Q: A helix glutamine of mouse retinitis pigmentosa 1-like 1 protein sits among this antibody Fv's light-chain tyrosines.

The target is: KKITFLKRGDPQFAGVRLAVHQRTFKTFSSLMDELSQRMPLSFGVRSVTTPRGLHGLSALEQLQDGGCYLCSDRKPPKTSREPGR

The starting antibody is: VH: EVQLLESGGGLVQPGGSLRLSCAASGFTISDSTMSWVRQAPGKGLEWVSSIYPGDGSTYYADSVKGRFTISRDNSKNTLYLQMNSLRAEDTAVYYCARRGPFGYSPFGGMDVWGQGTTVTVSS VL: QAVLTQPASLSASPGASASLTCTLRSGFDVGQYYMYWYQQKPGSPPQYLLRYFTDSVKQQGSGVPSRFSGSKDASANAGILLISGLQSEDEADYYCMIYHLHKYVFGGGTKLTVL

Folding the sequences together gives this model.
Amino acid sequence: KKITFLKRGDPQFAGVRLAVHQRTFKTFSSLMDELSQRMPLSFGVRSVTTPRGLHGLSALEQLQDGGCYLCSDRKPPKTSREPGR
Amino acid sequence: EVQLLESGGGLVQPGGSLRLSCAASGFTISDSTMSWVRQAPGKGLEWVSSIYPGDGSTYYADSVKGRFTISRDNSKNTLYLQMNSLRAEDTAVYYCARRGPFGYSPFGGMDVWGQGTTVTVSS
Amino acid sequence: QAVLTQPASLSASPGASASLTCTLRSGFDVGQYYMYWYQQKPGSPPQYLLRYFTDSVKQQGSGVPSRFSGSKDASANAGILLISGLQSEDEADYYCMIYHLHKYVFGGGTKLTVL
Repeated sequence: KKITFLKRGDPQFAGVRLAVHQRTFKTFSSLMDELSQRMPLSFGVRSVTTPRGLHGLSALEQLQDGGCYLCSDRKPPKTSREPGR
Repeated sequence: EVQLLESGGGLVQPGGSLRLSCAASGFTISDSTMSWVRQAPGKGLEWVSSIYPGDGSTYYADSVKGRFTISRDNSKNTLYLQMNSLRAEDTAVYYCARRGPFGYSPFGGMDVWGQGTTVTVSS
Repeated sequence: QAVLTQPASLSASPGASASLTCTLRSGFDVGQYYMYWYQQKPGSPPQYLLRYFTDSVKQQGSGVPSRFSGSKDASANAGILLISGLQSEDEADYYCMIYHLHKYVFGGGTKLTVL
């Protein structure tokens, strides 16, 4: 899956494009770790949400090929849980 | 005070094996990404391997993949590097290092290093 | 694969400034990474100095003097470590590093001589 990750509230940041498959990321936590190293967020990425920010993601299978998702240093929405970090 | 102390280095013949240990104090080793970084004589730093918190996912540099195994023993708060099929080019000082945890400063990079242990692979 | 390239050596006078560059291989955008910097003196392990992403997202290591600072040169695809007010104790090897896809990539290091 080729997926685009944007920084919530920062349209000037070009975003991060990652190939997400079993060889690159085994767990959602490992994806969150990579995003934390690739996003200018002082305390790292704490949530990944759908483009409107309403639905938090916590599993790799929730990501769709060609999808676009928002990263934030805020706690995830209550409808999903942050991966064990 | 956070400290890391490596041991287990020595002289070994090509094809031989060694196990390095890194004793951690001042933090719980399973809560942090732990890494081995080596430095050959007169050369720069080379990342060797990391083990992640939680599920303990492991990653290796291509130069050591299949020969080295990183592991930890949480009851002893100790990181290990099992080195098999050693070659002359594995000769280096081996450092263990902790990644600074997100949410604290400094974080995200290797913020605490041990003093290193020397491995010499020679006939 | 990601590669960081540093000049092998650099000399500067006490009290002057040194600008240490760390160039990321084309195909990778330095603007998408924290650039980490380490100092190493002979016989000692590396020590974390600082990291830089943007002017508003950067962190100094504990006890690292403010005369050490980071920046980026987007046109050169490079991170930069600036050391101002050079002192004799700044003579050391300096390494840059990025984290990319589970791997830590170090530059080859720059030997800074203060004379």

What surrounds that glutamine?

A: Numbering sequentially along each chain, it is target Gln37, met by light Tyr34, Tyr36 and Tyr99. Nearby, heavy Arg99 forms a salt bridge with target Asp33, and light Phe53 covers target Arg38, Met39 and Pro40. All structures and binding effects here are computed, not measured. Antibody residues are marked heavy or light; the rest are the target's.

Q: Does the light Phe53Glu/His102Lys mutant still hold onto the target as well?

A: No, it is predicted to hold on far less well. Light Phe53 gives up its aromatic ring, and light His102, which hydrogen-bonds to the Thr24 backbone and touches Phe25, becomes a flexible cation. Charges may suit these patches poorly, but the mutant cannot be placed reliably, so its contacts are unknown.

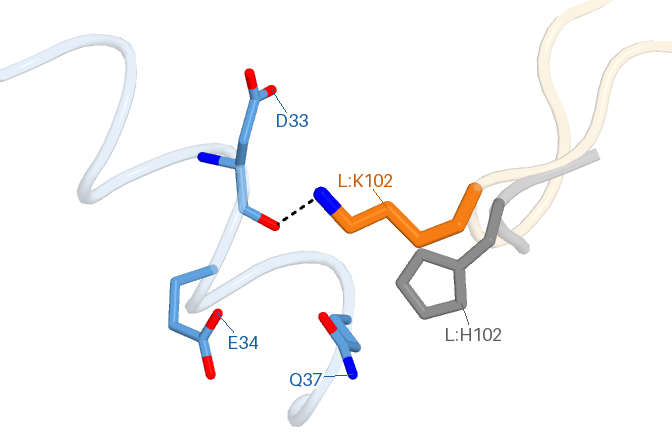
Light His102Lys near target Asp33, Glu34 and Gln37, with the old binder overlaid on the new pose (old side chain gray, new orange, target blue). Here and below, any dashes link polar atoms that lie close in one sampled model; a bond that most other predictions lack is treated as absent in the text.

Q: After heavy Tyr52Asn and light His102Thr, does it bind more or less avidly?

A: More avidly, by prediction, and this becomes the baseline. Light Thr102 keeps Phe25 and trades the Thr24 bond for one from its own backbone to Glu34, so a smaller residue may fit better. Heavy position 52 only grazes Asp33 either way.

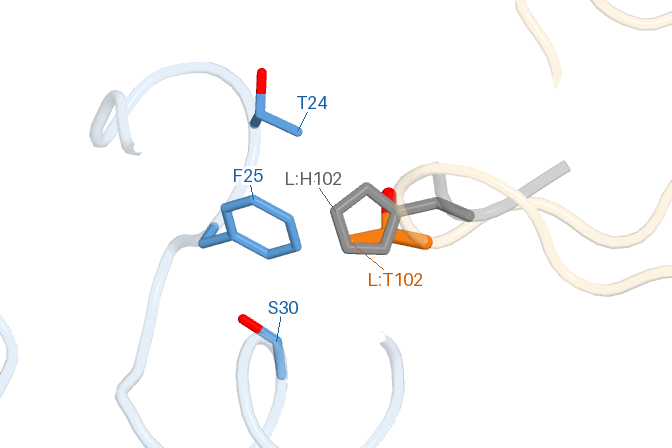
Light His102Thr beside target Thr24, Phe25 and Ser30.

Q: Might heavy Tyr104Glu/Phe107Ile with light Val57Phe make a weaker binder?

A: Yes, a weaker one is predicted. Heavy Tyr104 rests against Phe43 and Arg46, whereas glutamate finds no lasting partner. Heavy Ile107 adds Gly44 and light Phe57 adds Ser42, but heavy-chain contacts with Lys26 and Phe43 disappear, perhaps outweighing those gains.

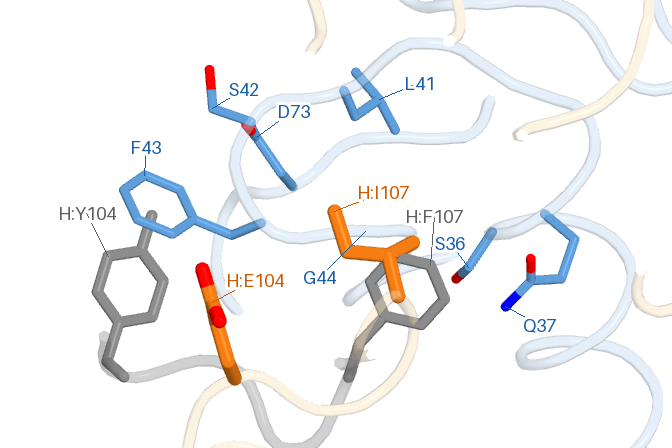
Heavy Tyr104Glu/Phe107Ile near target Ser36, Phe43 and Gly44.

Q: Should heavy Ser32Asp/Thr33Tyr/Gly100Arg be avoided?

A: No, it boosts predicted binding and is carried forward. Heavy Tyr33 reaches Asp33, which threonine does not, while heavy Asn52, Asp55 and Tyr59 gain hydrogen bonds to Ser30, Thr27 and Lys26. The larger ring plausibly fills a gap, though the other replacements could help without steadily touching the target.

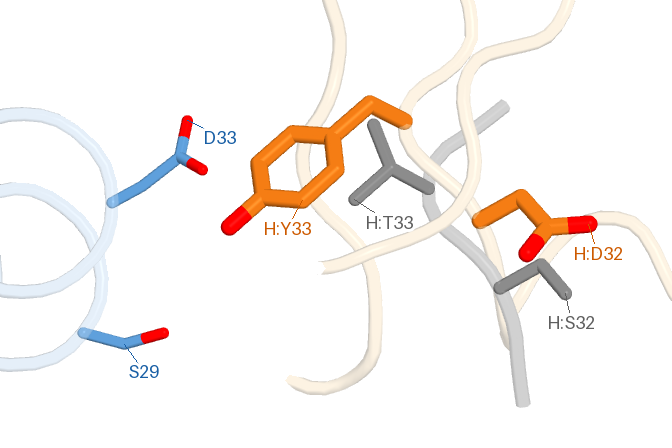
Heavy Ser32Asp/Thr33Tyr beside target Ser29 and Asp33.

Q: Does heavy Phe102Tyr with light Tyr34Leu/Ser56Phe hold on as well as the baseline?

A: No, its computed hold is far poorer. Heavy Tyr102 bonds to the Leu41 backbone but loses phenylalanine's packing against Gln37 and Phe43. Light Leu34 lacks tyrosine's bond to Leu41, and light position 56 stays marginal. The added hydroxyl may displace a well-seated ring.

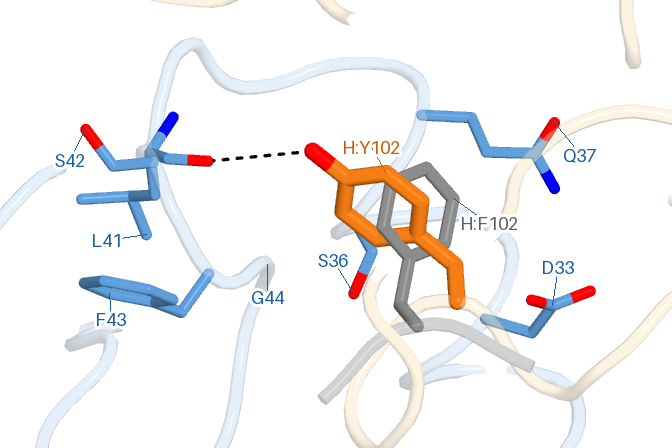
Heavy Phe102Tyr among target Ser36, Gln37, Leu41 and Phe43.

Q: After heavy Tyr33Thr and light Phe53Met, is binding more or less avid?

A: Much less avid, the predictions say. Light Met53 covers the same residues as phenylalanine, but heavy Thr33 lets go of Asp33, and heavy Arg99 loses its salt bridge. That suggests the tyrosine matters, without clearing the methionine.

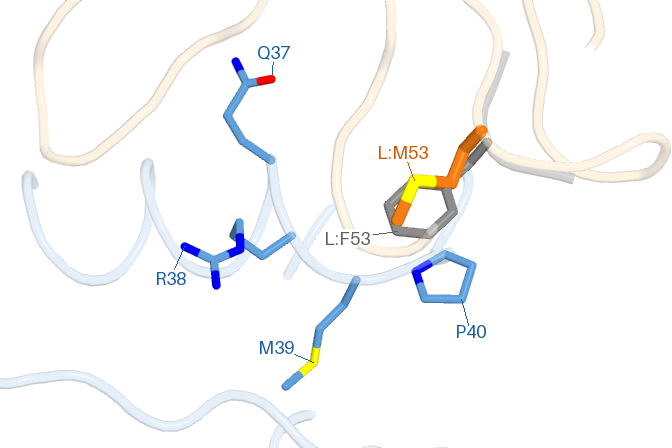
Light Phe53Met against target Arg38, Met39 and Pro40.

Q: Could you tell me whether heavy Gly54Asp/Pro106Gly with light Val57Phe binds more weakly?

A: Not more weakly, just about equivalently in prediction, so the baseline stays. Heavy Asp54 gains a hydrogen bond to Ser29, heavy position 106 remains unengaged, and light Phe57 touches Pro40 and Leu41 as valine does. Losses elsewhere may offset the gain.

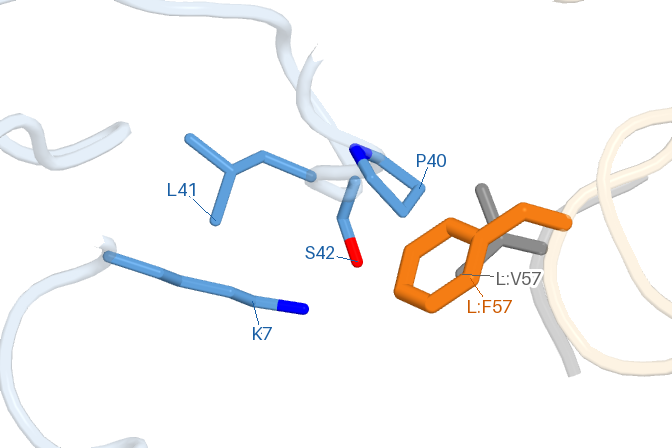
Light Val57Phe beside target Pro40, Leu41 and Ser42.

Q: Should heavy Phe107Asn with light Tyr34Gln be avoided?

A: Not necessarily; it is modelled as neutral, though not kept. Light Gln34 retains the packing and backbone bond with Gln37 while dropping the Leu41 bond, which therefore looks dispensable. Heavy position 107 contributes little contact in either form.

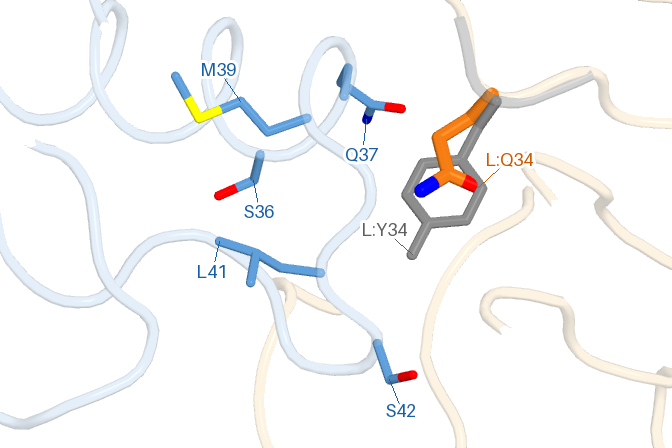
Light Tyr34Gln near target Gln37 and Leu41.

Q: Does the light Tyr33Trp/Thr102Tyr mutant keep its hold?

A: No, it is expected to hold on less well. Light Trp33 still leans on Arg38, but light Tyr102 loses threonine's contact with Phe25 and backbone bond to Glu34. The ring may be too bulky there.

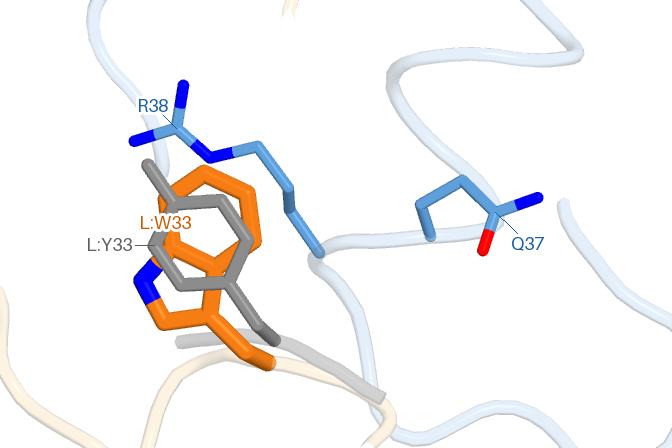
Light Tyr33Trp beside target Gln37 and Arg38.

Q: After heavy Phe102Gln/Phe107Leu, does it bind more or less avidly?

A: Probably less avidly, though this prediction is uncertain. Heavy Gln102 merely brushes Ser36, Phe43 and Gly44, where phenylalanine sits snugly, and heavy Leu107 hardly reaches Ser42. A flexible amide seems a poor substitute for a flat ring.

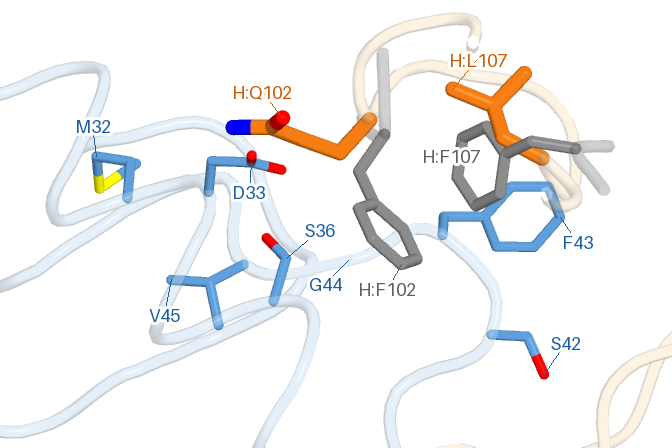
Heavy Phe102Gln/Phe107Leu near target Ser36, Ser42, Phe43 and Gly44.

Q: I wonder whether heavy Tyr33Thr with light Leu101Glu/Thr102His makes a weaker binder.

A: Yes, far weaker by computation. Heavy Thr33 again loses Asp33. Light Glu101 abandons leucine's packing against Thr24 and Phe25, and may be repelled by Glu34. Light His102 regains Thr24, but both light positions lose their backbone bonds to Glu34.

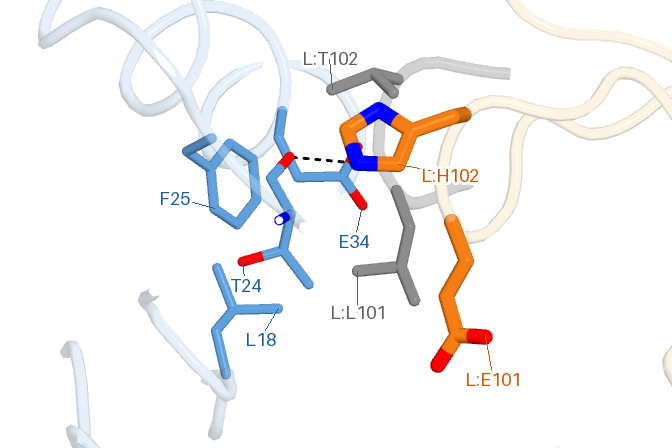
Light Leu101Glu/Thr102His beside target Thr24, Phe25 and Glu34.

Q: Should light Gln32Leu/His100Tyr be avoided?

A: Yes, predicted binding drops. Light Leu32 touches Phe13 but forfeits glutamine's hydrogen bonds with Gly15 and Arg38, apparently a poor trade. Light position 100 only skims Glu34 and Arg38 either way.

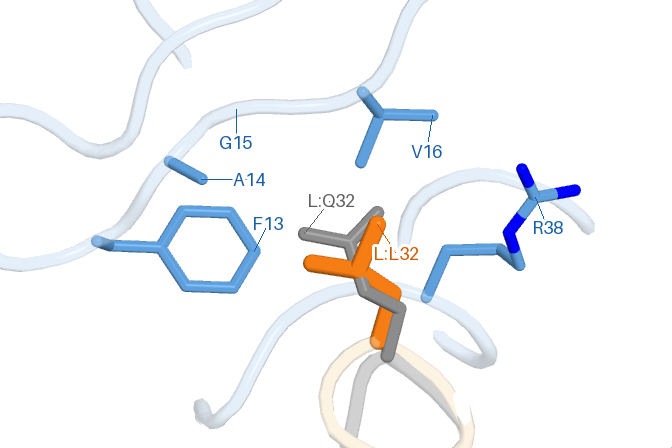
Light Gln32Leu near target Phe13, Gly15 and Arg38.

Q: Does the heavy Ser57Ala/Phe107Asn mutant hold on as well as before?

A: Yes, and even better in prediction, making it the baseline. Heavy Ala57, like serine, just grazes Lys26, Thr27 and Ser30, and heavy position 107 has no stable partner before or after. Heavy Asp55 settles against Thr27, but the contacts do not really explain the gain.

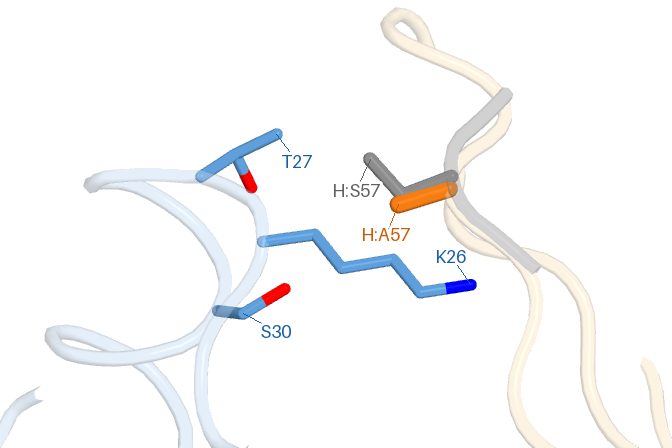
Heavy Ser57Ala beside target Lys26, Thr27 and Ser30.

Q: After heavy Asn52Tyr/Tyr104Lys, is binding more or less avid?

A: Apparently neither; computed binding looks unchanged, and the baseline stands. Heavy Tyr52 replaces a hydrogen bond to Ser30 with packing, seemingly an even exchange. Heavy position 104 makes no lasting contact as either residue.

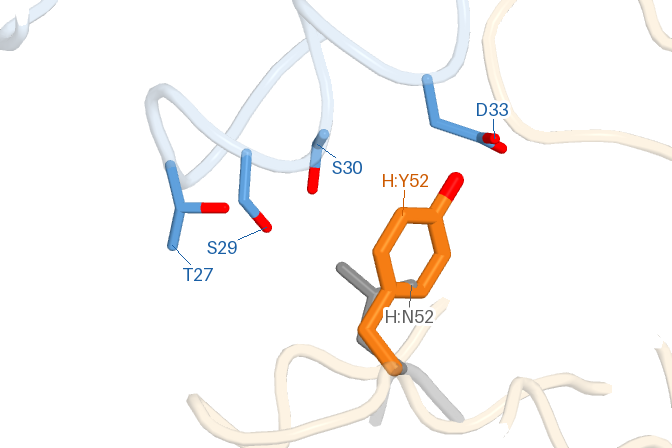
Heavy Asn52Tyr near target Thr27, Ser29, Ser30 and Asp33.

Q: Which design comes out best?

A: The one carrying heavy Ser32Asp/Thr33Tyr/Tyr52Asn/Ser57Ala/Gly100Arg/Phe107Asn and light His102Thr, predicted to bind far better than the start.

Its sequence is: VH: EVQLLESGGGLVQPGGSLRLSCAASGFTISDDYMSWVRQAPGKGLEWVSSINPGDGATYYADSVKGRFTISRDNSKNTLYLQMNSLRAEDTAVYYCARRRPFGYSPNGGMDVWGQGTTVTVSS VL: QAVLTQPASLSASPGASASLTCTLRSGFDVGQYYMYWYQQKPGSPPQYLLRYFTDSVKQQGSGVPSRFSGSKDASANAGILLISGLQSEDEADYYCMIYHLTKYVFGGGTKLTVL

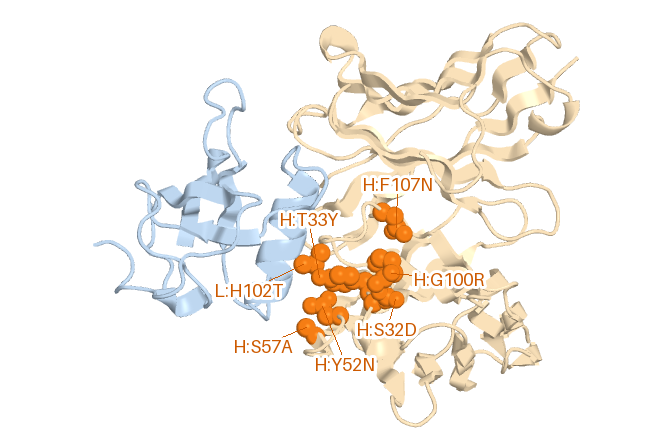
The final complex, with the target pale blue, the binder pale orange and side chains differing from the start as orange spheres.

Q: What does this target want from a binder?

A: The predictions favor aromatic rings around its helix: heavy Tyr33 on Asp33 beside the heavy Arg99 salt bridge, heavy Phe102 against Ser36 and Phe43, light Tyr36 and Tyr99 at Gln37, and light Phe53 over Arg38 to Pro40. They also favor polar light Gln32 near Gly15, and hydrophobic light Leu101 with compact light Thr102 against Phe25, their backbones bonding to Glu34. Heavy position 52 and light position 34 appear to allow some variation.

They disfavor shrinking heavy Tyr33, making heavy Phe102 polar, putting leucine at light 32, acids at light 53 or 101, and bulk at light 102. Since every mutant combines replacements, each of these preferences remains an inference.